Substitutions in a minibinder against a Coprinopsis DUF636 domain-containing protein

Target sequence: MATKTYDGNCLCGGVAWQIQGEPFTYVICHCVNCKKSGGGPFQANAFFKPQNVNVIKGKDLVKDYVDGDTKSGNAITRSFCSNCGSSLFISPAAGGITIVHSANIKGSEAWVPRKEFFGHDKCNWLGEIKFQPKKVAIVGML

Starting binder sequence: GEGFGLTQEEIDKMFAQLPEEDAKRLKAELREEVRELAEEVSDPEEFYEYASAILREFYMEGYMR

Modelled complex:
Amino acid sequence: MATKTYDGNCLCGGVAWQIQGEPFTYVICHCVNCKKSGGGPFQANAFFKPQNVNVIKGKDLVKDYVDGDTKSGNAITRSFCSNCGSSLFISPAAGGITIVHSANIKGSEAWVPRKEFFGHDKCNWLGEIKFQPKKVAIVGML
Amino acid sequence: GEGFGLTQEEIDKMFAQLPEEDAKRLKAELREEVRELAEEVSDPEEFYEYASAILREFYMEGYMR
């Protein structure tokens, strides 16, 4: 079965990865820590099964920040490029998910997010974000 | 394929370390989304794949801040 491959890279190009298939979901996060990590008014988080995201260049440039500032106290790992500072991946300690910031994925501009997290932290000057209709929100799983 | 579990036991385990009010709210929202999914998807295999994705969203939302 042929699935589309997506390429991604950090700002400097020193870290590159390939992704098999579309994200199984795609979420806009307004939480404070995602804003700080990504340096913007929100972070666009594309969710993948870890086996579908393969770092092909610059693995030694990928550094991990273990972020224990979570509601549960269980850490999430925020990975970034040590050369250019690009925020790259988020991984929960339990595994099973690799989040890739969609800005770093070529072709992701065609994806529409399913929902948003932490709407109460959304910057007031942002307009309404367009989300997929509920019936089509799971298309990325197919 | 095996994703996140969908049994009440597995769901409870995933939310067990969250503050009680957060866990209660997120579980209620998860149940509603899964119920709506069941109205749209009749194939069991397809349903489990979609529900697994939804569960993973709620897992991450419950742990971020």

The target site combined a hydrophobic patch (F24, F47, P92, I97, I99), a polar loop (D69 to N74), the basic pair R114 and K115 beside F117 and F118, and a helix bearing K134 and I138. The 65-residue binder met it mainly through its third helix and tail. All structures and binding effects described here were computed, and none was measured. Each trial was compared with the template, the best design up to that point, which changed only where stated.

The first trial was E49R, in helix 3, where the glutamate had no lasting contact with the target. With E49R in place, the target was predicted to be engaged about as well as by the template. The arginine also found no steady partner, which may be why reversing the charge mattered little.

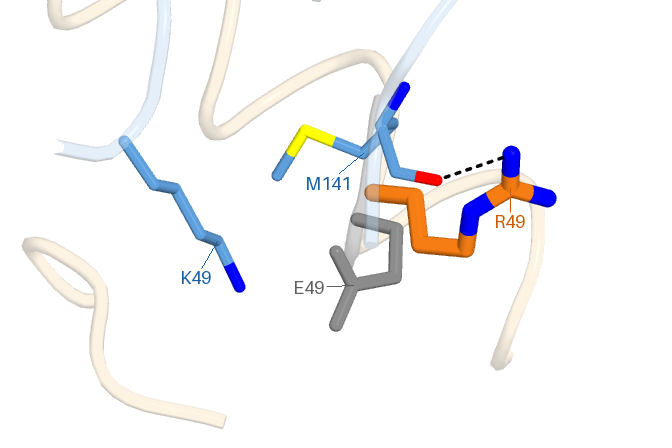
E49R near target K49 and M141, with the old side chain gray, the new one orange and target residues blue. In every panel, a dashed line is a polar contact in that particular model; only those that persist from model to model count as bonds in the text.

M60R replaced a helix 3 methionine that nestled among target F47, P92, I97 and I99. All told, the variant was predicted to bind far more weakly. It could not be placed on the target with confidence. The likely cause was a charged group forced into a hydrophobic pocket, where it would shed water with little compensation.

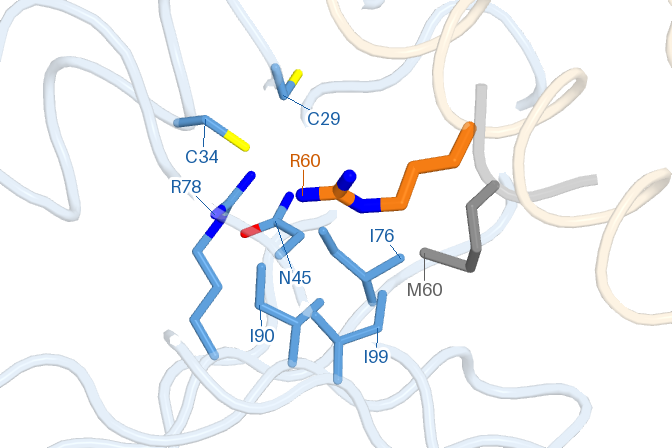
M60R with target C29, C34, N45, I76, R78, I90 and I99.

A51L enlarged a helix 3 alanine that made no steady target contact. If the binder took on A51L, its engagement was expected to be preserved. The leucine stayed clear of the target too, so the extra bulk apparently had nothing to act on.

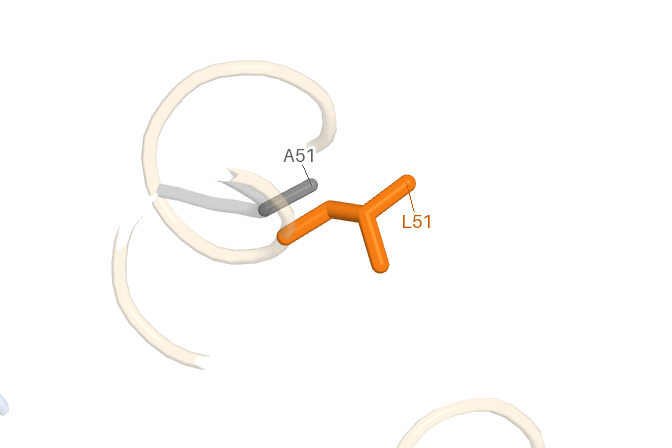
A51L, with no target residue near enough to draw.

Y50L exchanged a helix 3 tyrosine that rested against target I138. The substitution was expected to leave the complex about as strong as before. The leucine lay against target V139 instead, and binder L18 picked up target K71. One nonpolar contact seemed to stand in for another.

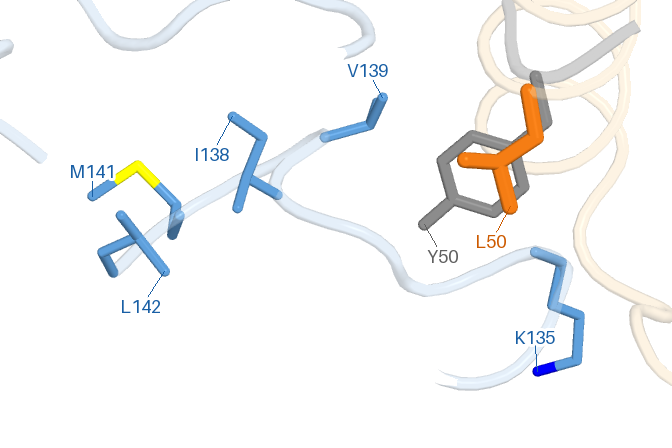
Y50L with target K135, I138, V139, M141 and L142.

L37D altered a helix 2 leucine with no persistent target contact. With L37D in place, modelled engagement was worse than the template's. No reliable binding arrangement emerged. Lost contacts could not explain this, but aspartate is poor at forming helices and may have disturbed the binder's own packing.

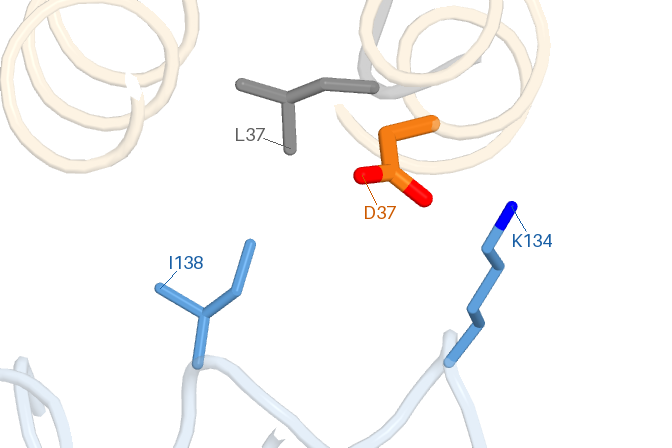
L37D, overlaid on the earlier design's pose, with target K134 and I138.

L55K changed a helix 3 leucine that also lacked a steady target contact. The variant was predicted to bind more strongly, and it became the template. The lysine gained no partner, but binder L6 now reached target I97, L18 reached target K71, and G62 formed a backbone hydrogen bond with target S72, which binder Y63 left. The benefit was probably indirect, through a shift in how the binder sat.

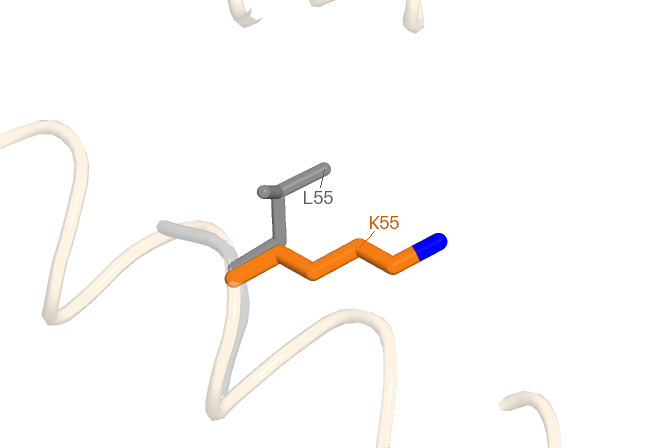
L55K, with no target residue close enough to show.

E36N/E57W changed helices 2 and 3 together. E36 had no regular partner, whereas E57 hydrogen-bonded to target T25, formed a salt bridge with target R114 and lay against target V27, K115 and F117. The pair was expected to impair engagement. The binder adopted a different pose, with the tryptophan against target C29, F47, I99 and F117 and the asparagine grazing target R114 and K134. Losing the glutamate's polar anchoring was a plausible cause, though neither substitution was tried alone.

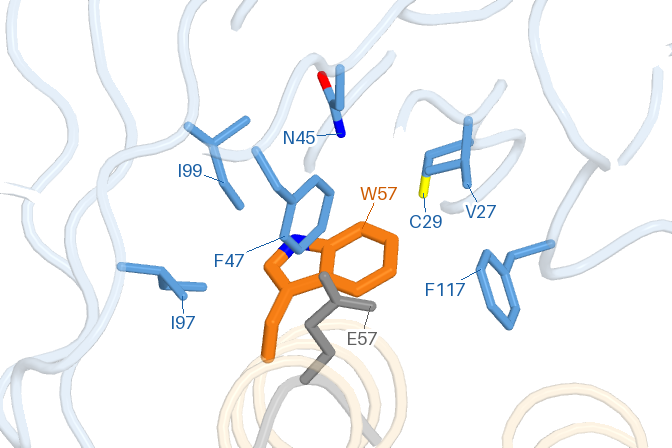
E57W, with the old binder overlaid on the new pose, beside target V27, C29, N45, F47, I97, I99 and F117.

E45R reversed the charge of a helix 3 residue that did not engage the target. It was predicted to leave the strength of the complex essentially unchanged. The arginine likewise made no stable contact, consistent with a position outside the interface.

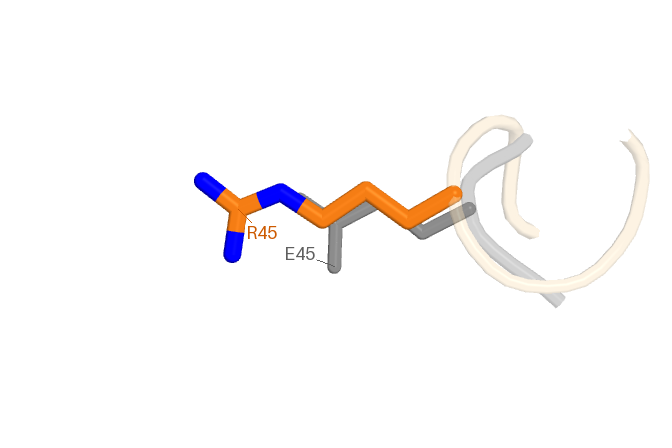
E45R, with no target residue within drawing range.

G5A added a methyl group in the N-terminal loop, where the glycine just brushed target G96. With G5A in place, predicted engagement was on a par with the template's. The alanine had no steady partner. Binder R56 gained target G96, while L6 and Y59 lost target I97 and P92, changes that apparently had little net effect.

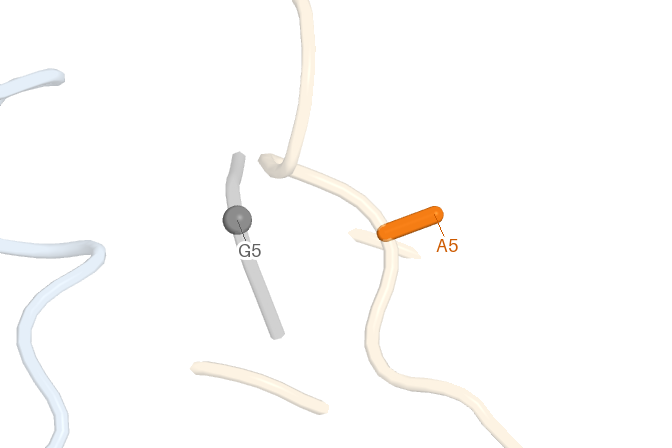
G5A, with the old binder overlaid on the new pose and no target residue near enough to draw.

L18I altered the loop after helix 1, where the leucine leaned on target K71 and S72. Overall, the variant was computed to bind more weakly. The isoleucine only skimmed target S72, and binder G62 lost its backbone hydrogen bond to that residue. Gains elsewhere, including a salt bridge from binder E61 to target K115, did not make up the difference. Branching closer to the backbone probably fitted this loop less well.

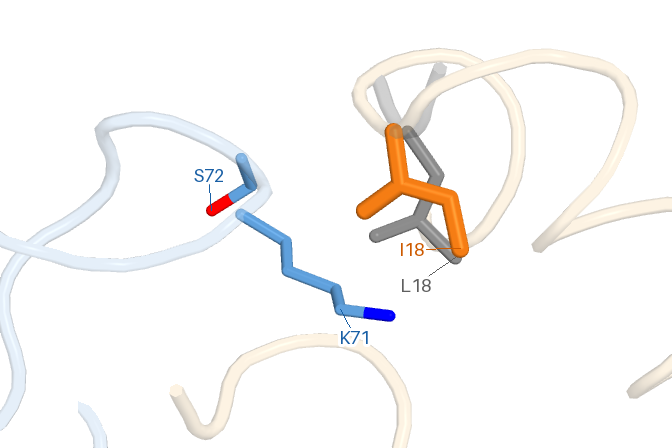
L18I with target K71 and S72.

R56M removed the charge from a helix 3 residue lying across target F24 and I97. With the binder carrying methionine, engagement was expected to hold. The same contacts remained, suggesting that the arginine had served mainly through its long aliphatic stem.

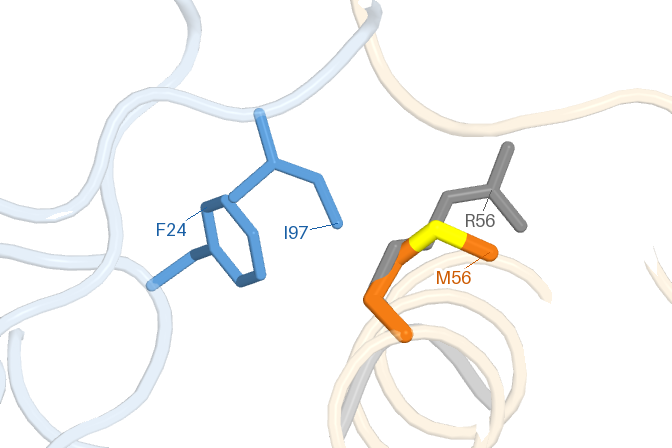
R56M with target F24 and I97.

E36D/I54E shortened the unpartnered helix 2 glutamate and replaced a helix 3 isoleucine that made only glancing contact with target R114. The pair was expected to weaken the complex greatly. The variant had no dependable placement on the target. A charge at position 54 may have disrupted packing between the binder's helices, and aspartate may have destabilized helix 2, but the effects were not separated.

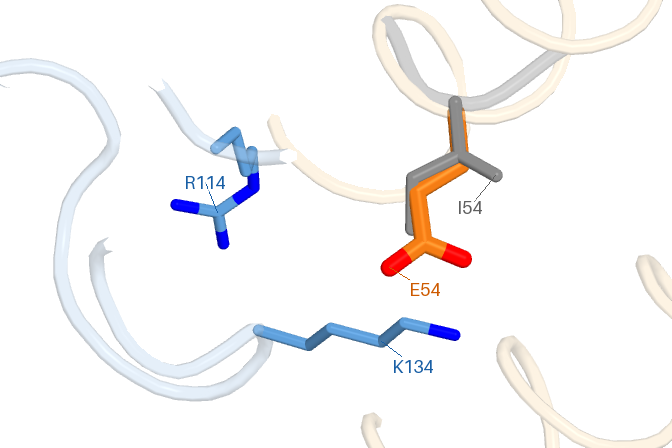
I54E with target R114 and K134.

I54L/Y63H changed the same isoleucine, at the fringe of target R114, and the tyrosine ending helix 3, which touched target T70, N74, A75, I76 and P92. With both in place, the target was predicted to be engaged better, and this variant became the template. The leucine remained marginal to the interface. The histidine hydrogen-bonded to target S72, made a backbone hydrogen bond with target K71 and lay against target N74 and I76. Binder E61 also gained a salt bridge to target K115, while Y50 and E57 lost close packing with target I138 and R114. A smaller, polar ring plausibly suited the loop, although this trial alone could not divide the credit.

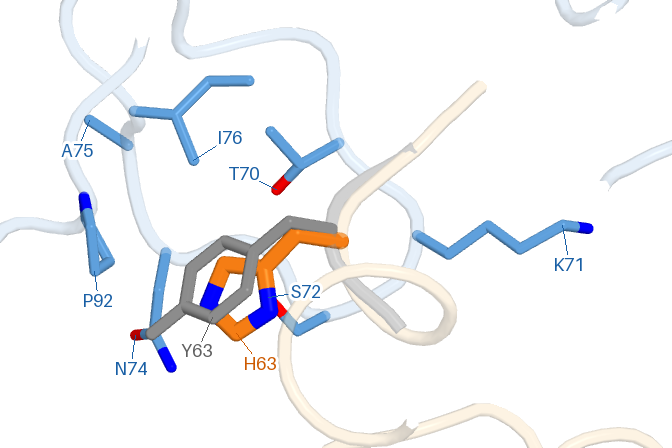
Y63H with target T70, K71, S72, N74, A75, I76 and P92.

E2S/M64E changed both ends of the binder. E2 had no steady contact, while M64 sat against target C29, C31, C34 and F118. Taken together, the substitutions were predicted to give weaker binding. The serine stayed unengaged, the glutamate kept only target C31 and F118, and binder E33 lost its salt bridge to target K115. A carboxylate probably suited this cysteine-rich, aromatic surface poorly, though E2S could have contributed.

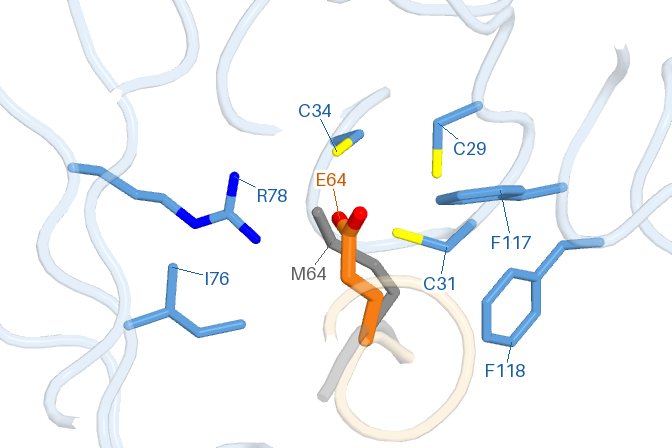
M64E with target C29, C31, C34, I76, R78, F117 and F118.

G5S returned to the N-terminal glycine, which by now lightly touched target A94. If the binder took on G5S, its engagement was expected to be enhanced, and the variant became the template. The serine made no lasting target contact, so the contacts did not explain the gain. Alanine had been neutral in an earlier template, so simply replacing glycine was not an evident explanation either.

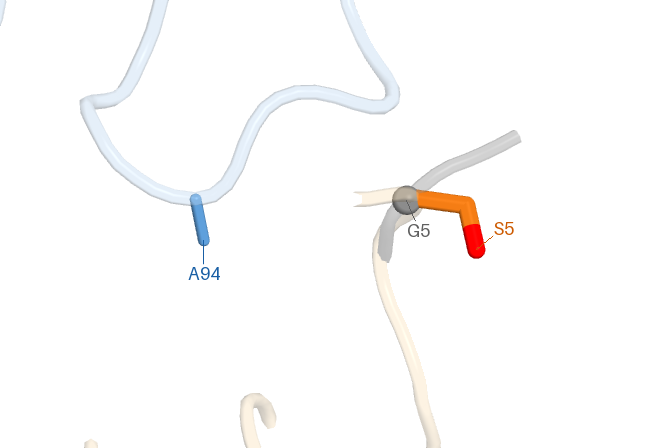
G5S with target A94.

Q17N shortened a helix 1 glutamine that hydrogen-bonded to target N74. The substitution was expected to weaken the complex. The asparagine rested on target S72 without that bond, and binder E10 and E36 lost target A94 and K134, although Y59 gained target A94. The shorter amide probably could not span the gap.

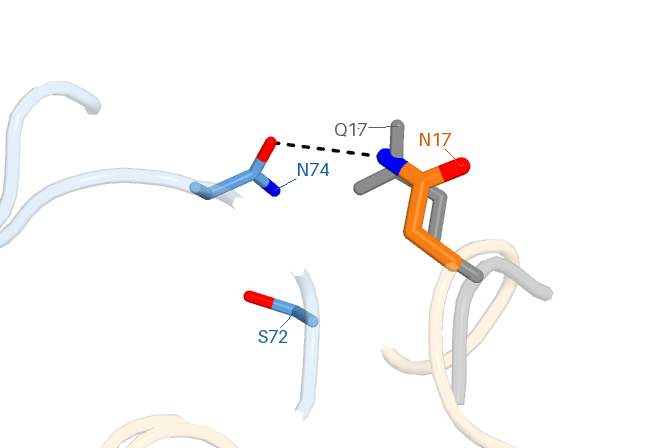
Q17N with target S72 and N74.

H63Y restored tyrosine in place of the histidine that hydrogen-bonded to target K71 and S72 and touched target N74 and I76. With H63Y in place, predicted engagement was far worse than the template's. The tyrosine kept only target N74, and binder R65 lost target K71, among other shifts. Because L54 was retained, this isolated the histidine's value in this template, which likely came from its fit and hydrogen bonding at the loop.

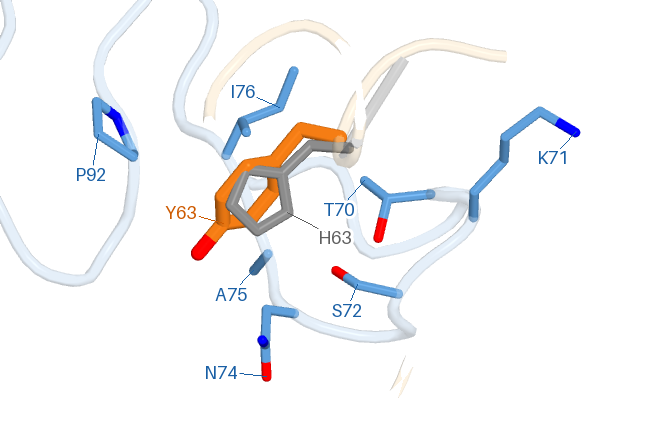
H63Y with target T70, K71, S72, N74, A75, I76 and P92.

A53L/R56L placed leucines at helix 3 positions that both touched target F24, with R56 also reaching target I97. On balance, the variant was predicted to bind more weakly. The leucines kept those contacts, but binder E49 lost a salt bridge with target K49 and E36 lost target K134, despite a new backbone hydrogen bond from R65 to target V32. Since methionine had been tolerated at 56, charge loss seemed a less likely cause than added bulk at 53 or branching at 56.

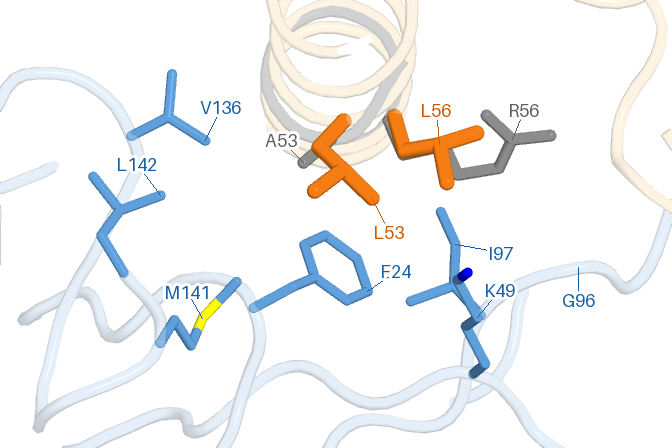
A53L/R56L with target F24, K49, G96, I97, V136, M141 and L142.

R65V replaced the terminal arginine, which formed a salt bridge with target D69, lay along target T70 and K71, and made a backbone hydrogen bond with target N33. Engagement was expected to be impaired by the change. The valine settled against target C31, K71 and F118, and its backbone bonded to target K71 instead. Binder L18 and E33 also lost their contacts with target K71 and K115. The new nonpolar contacts apparently did not replace the arginine's reach and charge pairing.

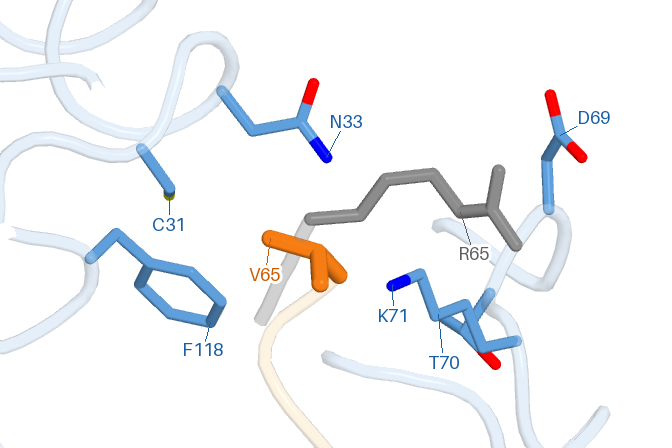
R65V with target C31, N33, D69, T70, K71 and F118.

The best design overall carried G5S/I54L/L55K/Y63H. It was predicted to bind far better than the starting design, with a confidently modelled interface.

Final binder sequence: GEGFSLTQEEIDKMFAQLPEEDAKRLKAELREEVRELAEEVSDPEEFYEYASALKREFYMEGHMR

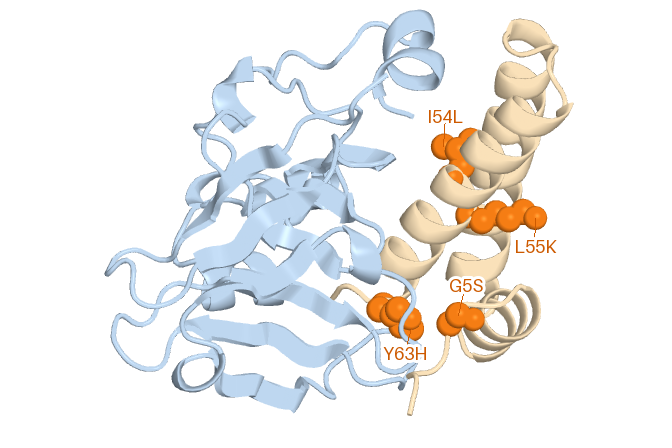
The final complex, with the target pale blue, the binder pale orange and side chains that differ from the start as orange spheres.

The predictions favored a hydrophobic center held by polar contacts at its edges. Binder position 60 was best left as methionine in the pocket of target F47, P92, I97 and I99, and position 56 accepted a long, unbranched side chain over target F24 and I97. At the target's polar loop, the favored binder residues were histidine at 63 for hydrogen bonding, glutamine at 17 to reach target N74, leucine at 18, and arginine at 65 to pair with target D69. Paired substitutions suggested, less firmly, keeping methionine at 64, a small residue at 53, and glutamate at 57, which joined binder E33 and E61 in facing the target's basic R114 and K115.

Away from direct contact, the predictions favored serine at 5 and lysine at 55, while binder positions 45, 49 and 51 tolerated the changes tried, as did 50 at the interface edge. They argued against charge at 60, shorter side chains at 17 and 65, isoleucine at 18, tyrosine at 63, and acidic residues at 37 and possibly 54 and 64.